# A nanobody against 5-formyltetrahydrofolate cyclo-ligase

The target is 5-formyltetrahydrofolate cyclo-ligase from Lachnospiraceae, an enzyme of folate metabolism. The site is a largely helical surface that mixes nonpolar and charged side chains.

Target sequence: METKKEIRRWIRQKRQEMSEEIWIRNSKAVTDTLITHPWFLDAMDICTYAAYNREVRTQEMIEAAFEMGKNVWVPKVMGEVMHFFRIRSMSELKPGIYGILEPAGDTGKNARMDGPGEGPGSLMIMPGTAFDESCHRIGYGGGYYDRYLAQYPKLRTIALAFEFQVFPRIPCEAHDICPDILITEKQLRKS

Starting nanobody: QVQLQESGGGLVQAGDSLRLSCAASGRDFKKFAIGWFRQAPGKEREFVAASGFEDYARDSVKGRFTISRNNAKNTVYLQMNSLKPEDTAVYYCVAFGLRERSNTGRISLYFYWGQGTQVTVSS

Predicted structure:
Amino acid sequence: METKKEIRRWIRQKRQEMSEEIWIRNSKAVTDTLITHPWFLDAMDICTYAAYNREVRTQEMIEAAFEMGKNVWVPKVMGEVMHFFRIRSMSELKPGIYGILEPAGDTGKNARMDGPGEGPGSLMIMPGTAFDESCHRIGYGGGYYDRYLAQYPKLRTIALAFEFQVFPRIPCEAHDICPDILITEKQLRKS
Amino acid sequence: QVQLQESGGGLVQAGDSLRLSCAASGRDFKKFAIGWFRQAPGKEREFVAASGFEDYARDSVKGRFTISRNNAKNTVYLQMNSLKPEDTAVYYCVAFGLRERSNTGRISLYFYWGQGTQVTVSS
């Protein structure tokens, strides 16, 4: 029986082995599905990660959100809590301590918002390490998305992944947050 | 590589219908989603409807607005019924999608906007 830790290690290896060409091509396929999806088209507020370490790319989706007139929110981890801050362009993101792009400067004073809330016009685009056919999710181990989403049980969620991150079944716990929709380069799954 | 020409806007009364047309040209237009966005005075632009592999209209206009296409004429239509004053806006035809660049494998987002057509609904 594979543990969450063993799954994370295996996925990390497979992600590193992915060529740049495959990474870009598969990210394109995921993004094509996402930006034409009804929930994305309808949303006025998009919460999204900034892709890191061969995650599904989000730059082009963020650019599409701006072209469509949407507000875009990107997380910054501050202590044990993840906060979403509105950005108006990609240039507002700078590498943090761990190299992950995050809202830069003193965003917590005048421009800080704890995200857009959970109204029908809001959508969360989230990453993960592994998923299964029922959209169970293994994150990166910090529990940041699980804790954030616990505050907003009505917030619509779409997770982005590559198909190799999807297993028939994965270990999960009762408090683990399950995204509503999972998009890969091969298909869309609903929980 | 995609050019869009809207027509069919105008001034109407609440309850009336209008049909907007968007004539598309360019050899790649079938590779993009084509749809309609609108922008009311002082507001952000917002999605209205799109046609691709599946036709979709936003929830607030579903049942009143219908998108359709005529592939032989390269034209996309927005049929707007039971118009309300809150539908007053400039309506833009938009073709959008991602293209892989052939020489590097990089991807780029493309958005092609029409010039817009005014729809004004008086009460």

All structures and binding outcomes here are computer predictions, not measurements. Numbering is sequential along each chain and follows no antibody scheme. Each candidate makes substitutions in the binder's CDR loops and is compared with the running best, initially the starting nanobody.

## 1. Position 105

Glutamate goes in place of Gly105, a CDR3 residue that grazes the target's Ile24. This appears to have no effect on predicted binding, so glycine stays. The new carboxylate lies near the target's Glu20, at no evident cost despite the like charges.

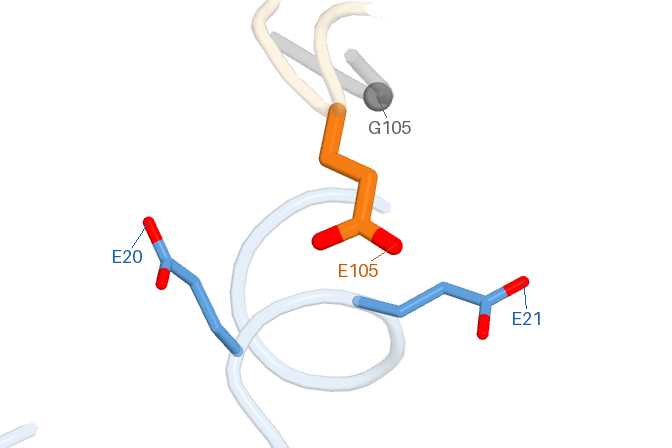
Glutamate (orange) in place of Gly105 (gray), with target Glu20 and Glu21 (blue). Each close-up shows one of several predicted models, with close polar atoms joined by dashes; the text counts only contacts that most of the models share.

## 2. Positions 100 and 109

CDR3 takes aspartate in place of Glu100, which brushes target Arg25 and Lys28, and phenylalanine in place of Leu109, which rests against target Glu63 and Ala64. According to the structural model, the pair decreases binding.

Asp100 has no lasting contact. Phe109 adds target Ile35 and Glu67, but the binder's Phe96 loses Ile35 and its Phe111 loses Ala64. The ring may crowd its neighbors, though either substitution could be responsible.

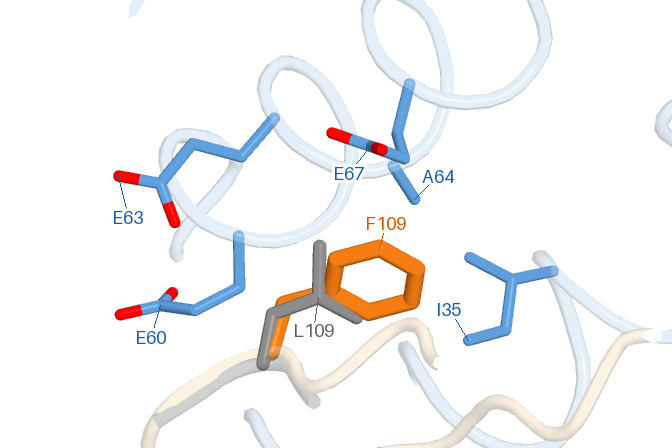
Phenylalanine in place of Leu109, with target Ile35, Glu63, Ala64 and Glu67.

## 3. Positions 56 and 99

The binder receives asparagine in place of both Tyr56 in CDR2 and Arg99 in CDR3. Tyr56 lies against target Pro38, Leu41 and Asp42, hydrogen bonding to the last, while Arg99 only skims target Lys28. Weaker binding is predicted to follow.

Asn56 keeps only Pro38, and Asn99 still skims Lys28. Losing the tyrosine's packing and hydrogen bond is the likelier cause, although it is not tested alone.

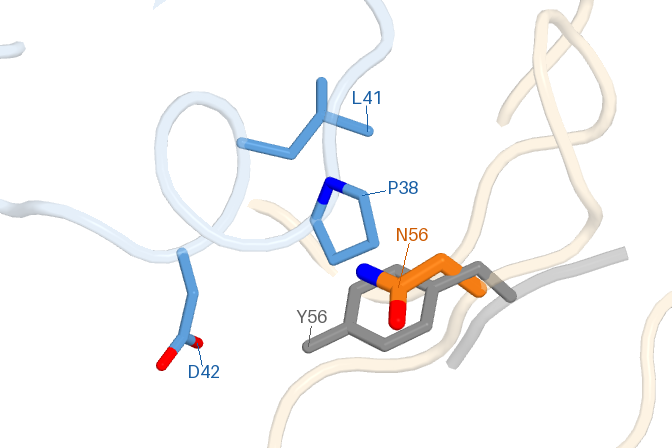
Asparagine in place of Tyr56, with target Pro38, Leu41 and Asp42.

## 4. Positions 96 and 111

This candidate has tyrosine in place of Phe96 and asparagine in place of Phe111. Both CDR3 rings touch target Met68, with Phe96 also on target Ile35 and Phe111 on target Ala64 and Glu67. Given these substitutions, the binder is expected to bind far worse.

No reliable bound arrangement emerges, so new contacts cannot be read. Added polarity plausibly suits this nonpolar patch poorly.

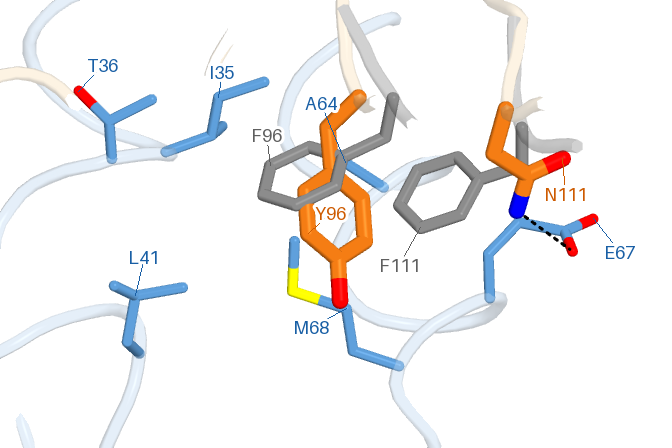
Tyrosine in place of Phe96 and asparagine in place of Phe111, with target Ile35, Ala64, Glu67 and Met68.

## 5. Positions 109 and 111

Tyrosine goes in place of Leu109 and proline in place of Phe111, where the old residues together cover target Glu63, Ala64, Glu67 and Met68. The computed effect on binding is strongly unfavorable.

Tyr109 meets target Ile35, Ala64 and Glu67, while Pro111 scarcely reaches Glu67. The binder's Arg58 gains a salt bridge to target Asp42, but its Tyr56 loses the hydrogen bond there. Such distant changes suggest a shifted interface, perhaps because proline removes a ring's broad surface and constrains the backbone.

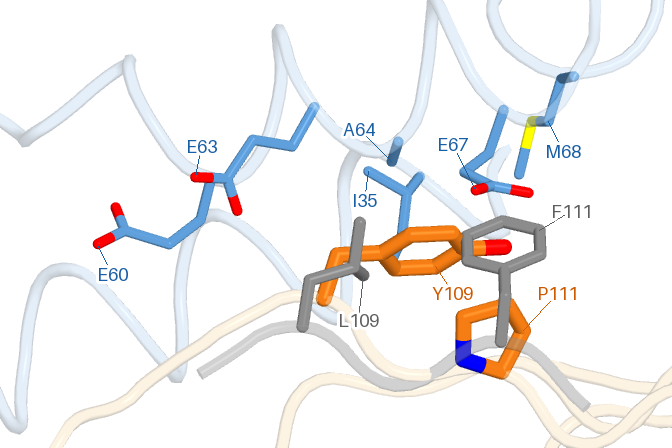
Tyrosine in place of Leu109 and proline in place of Phe111, with target Ile35, Ala64, Glu67 and Met68.

## 6. Positions 107 and 109

CDR3 receives phenylalanine in place of Ile107, which contacts target Ile24, Lys28 and Glu60, and threonine in place of Leu109, which contacts target Glu63 and Ala64. Predicted binding appears unchanged, and neither is kept.

Phe107 adds target Ser27 and Thr31, Thr109 trades Glu63 for Glu60, and neighboring contacts rearrange. Gains and losses may cancel.

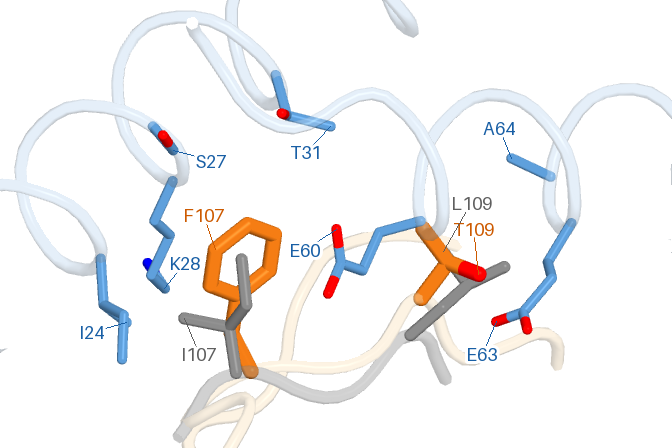
Phenylalanine in place of Ile107 and threonine in place of Leu109, with target Ser27, Thr31, Glu60 and Ala64.

## 7. Position 59

Alanine goes in place of Asp59, a CDR2 residue close to the similarly charged target Asp42. In the model, binding is essentially unaffected. Ala59 makes only glancing contact with Asp42, and the repulsion it removes was probably minor.

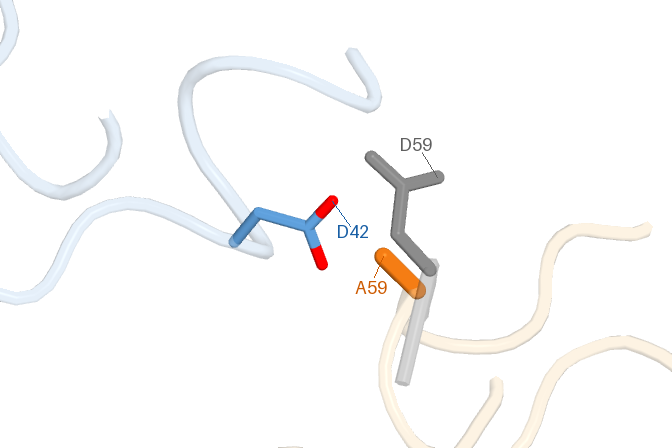
Alanine in place of Asp59, with target Asp42.

## 8. Position 59

The binder now takes serine in place of Asp59, again beside target Asp42. No net change in binding is predicted. Ser59 makes a backbone hydrogen bond to Asp42, which seems to add little, and aspartate stays.

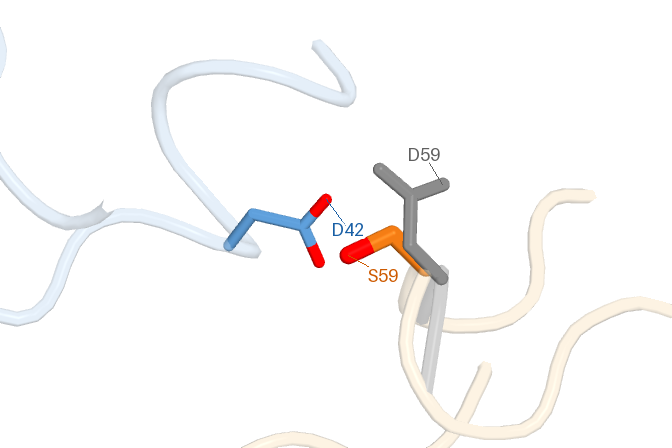
Serine in place of Asp59, with target Asp42.

## 9. Position 100

Leucine goes in place of Glu100, which only brushes target Arg25 and Lys28. With this substitution the binder is expected to bind better, and it becomes the running best.

Leu100 settles against Lys28, although the binder's Leu98 loses target Asp32. Lysine carries its charge at the end of a hydrocarbon chain, and that chain probably offers leucine a nonpolar surface.

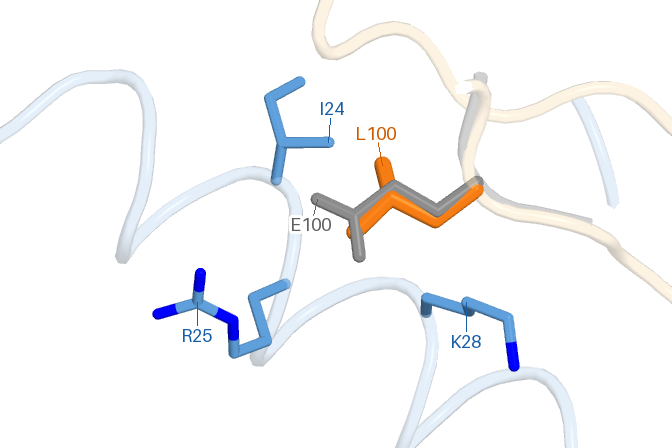
Leucine in place of Glu100, with target Ile24, Arg25 and Lys28.

## 10. Position 96

This candidate puts leucine in place of Phe96, which spans target Ile35 and Met68. The predicted effect on binding is unfavorable.

Leu96 keeps Ile35 but loses Met68, while the binder's Leu98 gains target Asp32 and Ile35. Being nonpolar is apparently insufficient here without the ring's reach.

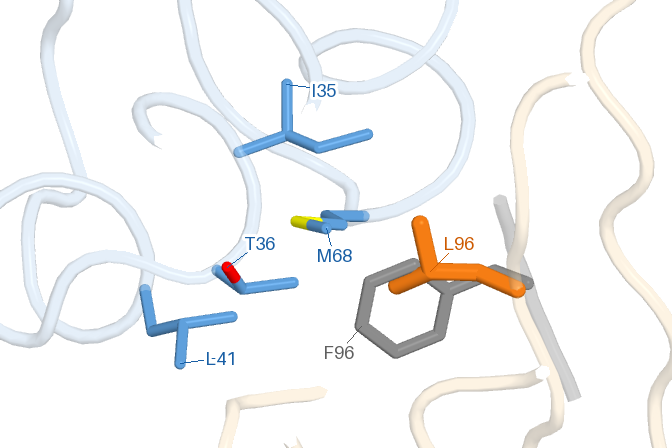
Leucine in place of Phe96, with target Ile35, Thr36, Leu41 and Met68.

## 11. Positions 107 and 111

Glutamine goes in place of Ile107, which touches target Ile24, Lys28 and Glu60, and methionine in place of Phe111, which touches target Ala64, Glu67 and Met68. Together they appear to impair modelled binding.

Gln107 keeps its partners and adds hydrogen bonds to Glu60 and the Lys28 backbone, while Met111 loses Ala64. Polar groups must give up water to bond at an interface, so the new bonds may not repay the lost packing.

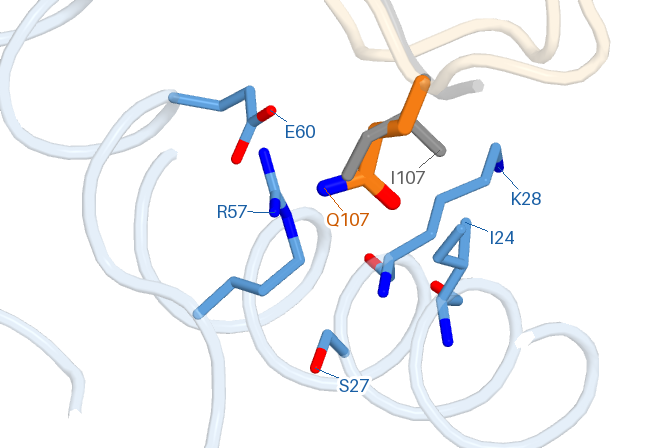
Glutamine in place of Ile107, with target Ile24, Lys28 and Glu60.

## 12. Position 105

Phenylalanine goes in place of Gly105, which grazes target Ile24. According to the model, binding stays about the same, so glycine remains. The ring lies against target Glu21, and the binder's Leu100 gains target Arg25. These contacts may be too peripheral to matter.

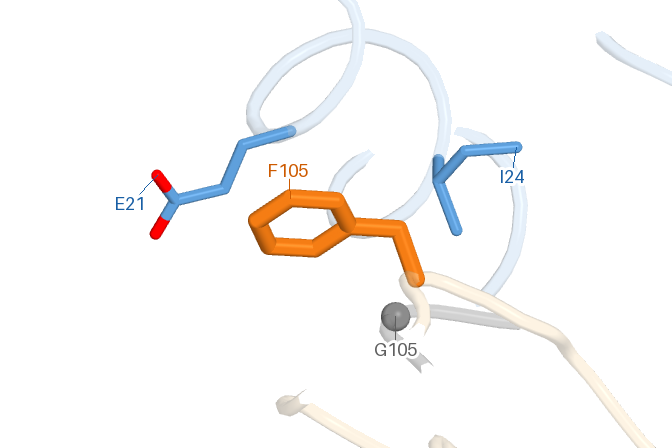
Phenylalanine in place of Gly105, with target Glu21 and Ile24.

## 13. Position 111

The binder takes tyrosine in place of Phe111, adding a hydroxyl to the ring that covers target Ala64, Glu67 and Met68. What follows is a large loss of predicted binding.

Tyr111 keeps the same partners, so the contacts do not explain the result. One possibility is that the hydroxyl is buried without a hydrogen bond partner.

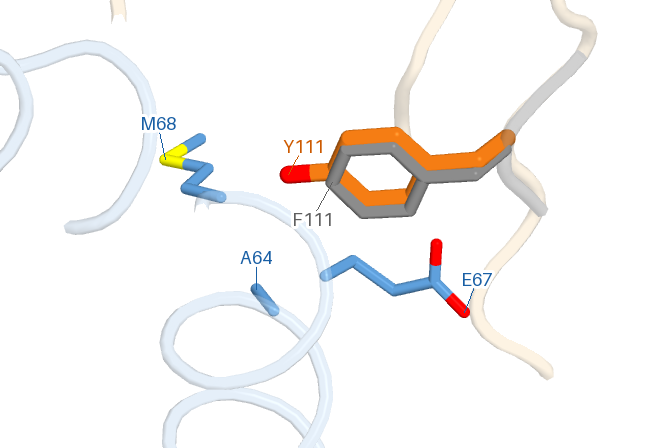
Tyrosine in place of Phe111, with target Ala64, Glu67 and Met68.

## 14. Positions 33 and 104

Valine goes in place of Ala33 in CDR1, and glycine in place of Thr104 in CDR3. Ala33 just reaches target Thr36, and Thr104 has no stable target contact. Given both, the binder is expected to bind better, and they join Leu100 in the running best.

Val33 packs against Thr36, while the binder's Leu98 regains target Asp32 and its Ile107 adds target Ser27. Gly104 has no stable contact either. Valine may fill a gap and glycine may relax the loop, but their contributions cannot be separated.

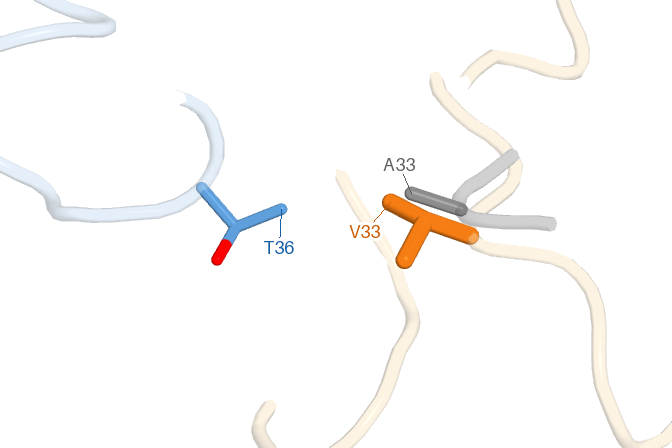
Valine in place of Ala33, with target Thr36.

## 15. Positions 59 and 98

Histidine goes in place of Asp59, near target Asp42, and arginine in place of Leu98, a CDR3 residue nestled among target Lys28, Thr31, Asp32 and Glu60. The computed effect on binding is strongly unfavorable.

His59 hardly meets Asp42. Arg98 exchanges leucine's packing for a backbone hydrogen bond to Lys28, and the binder's Leu109 loses target Glu63 and Ala64. Since position 59 tolerates other substitutions, the long, charged arginine is the stronger suspect.

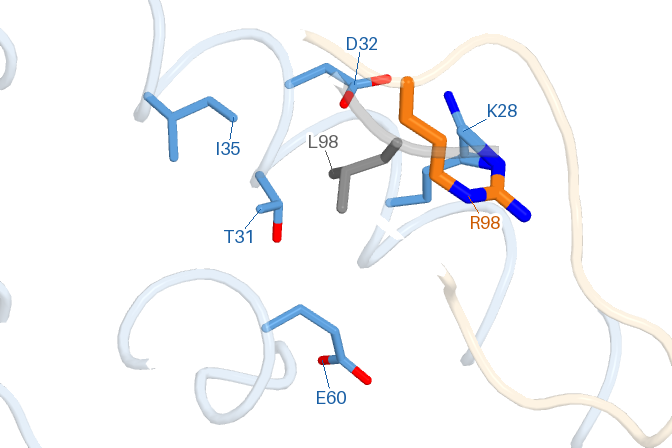
Arginine in place of Leu98, with target Lys28, Thr31, Asp32 and Glu60.

## 16. Positions 56 and 111

This candidate has valine in place of Tyr56, the ring on target Pro38, Leu41 and Asp42, and lysine in place of Phe111, the ring on target Ala64, Glu67 and Met68. The pair appears to impair predicted binding severely.

Val56 loses Asp42. Lys111 forms a salt bridge with Glu67 but gives up Ala64 and Met68, suggesting that a charge pair cannot replace what the rings supply.

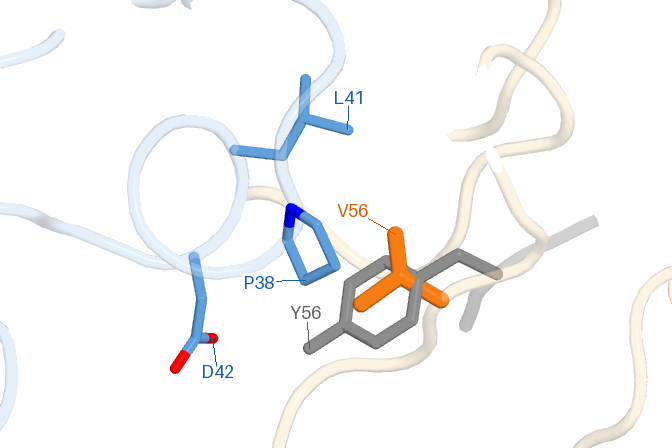
Valine in place of Tyr56, with target Pro38, Leu41 and Asp42.

## 17. Position 105

Leucine goes in place of Gly105, still in faint contact with target Ile24. The model shows binding about unchanged, and the running best stands. Leu105 rests on target Glu20 and Glu21, while the binder's Leu98 loses target Glu60. Again, extra contact here seems to earn little.

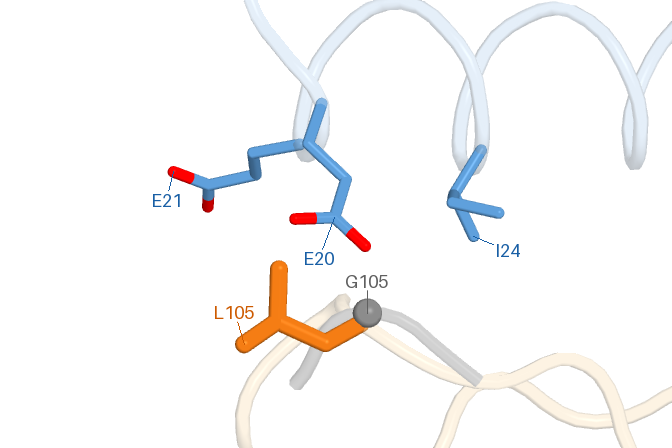
Leucine in place of Gly105, with target Glu20, Glu21 and Ile24.

## 18. Positions 56 and 97

The binder receives methionine in place of Tyr56, which engages target Pro38, Leu41 and Asp42, and phenylalanine in place of Gly97, a CDR3 residue that skims target Ile35. Weaker binding is predicted to follow.

Met56 retains only Leu41, and Phe97 finds no steady partner. The binder's Phe111 loses target Ala64, and its Trp113 loses a hydrogen bond to target Glu67. Both the missing tyrosine and a disturbed CDR3 could contribute.

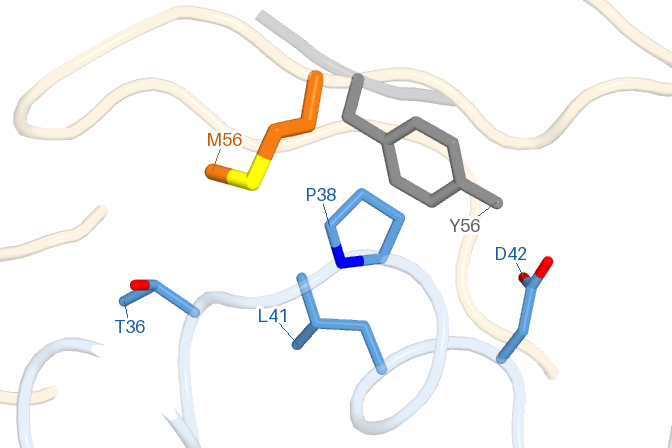
Methionine in place of Tyr56, with target Pro38, Leu41 and Asp42.

## What this target wants from a binder

The overall best is candidate 14, with valine in place of Ala33, leucine in place of Glu100 and glycine in place of Thr104. It is predicted to bind better than the starting nanobody, through a confidently modelled interface.

Final sequence: QVQLQESGGGLVQAGDSLRLSCAASGRDFKKFVIGWFRQAPGKEREFVAASGFEDYARDSVKGRFTISRNNAKNTVYLQMNSLKPEDTAVYYCVAFGLRLRSNGGRISLYFYWGQGTQVTVSS

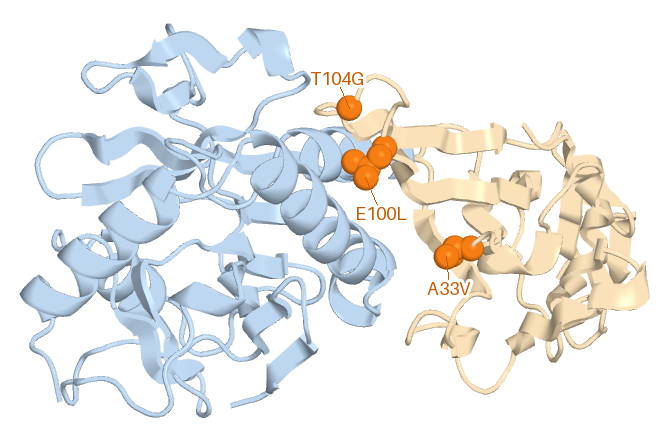
The final complex, with the target pale blue, the binder pale orange and the side chains that differ from the start as orange spheres.

The predictions favor phenylalanine at binder positions 96 and 111, over the target's Ile35, Ala64 and Met68. Even leucine at 96 is unfavorable, and tyrosine at 111 strongly so. They also favor the binder's Tyr56, which combines packing with a hydrogen bond to target Asp42, and nonpolar side chains at 98, 107 and 109, though that evidence comes from paired substitutions, and phenylalanine at 107 with threonine at 109 is tolerated. The binder's framework residues Phe37, Arg45, Phe47 and Trp113 also make contact but are untested.

Predicted gains come from leucine at 100, against target Lys28, and from valine at 33 together with glycine at 104. Binder positions 59 and 105 accept varied side chains without benefit. Above all, the predictions argue against giving up close nonpolar packing for a hydrogen bond or salt bridge, however inviting the target's charged residues look.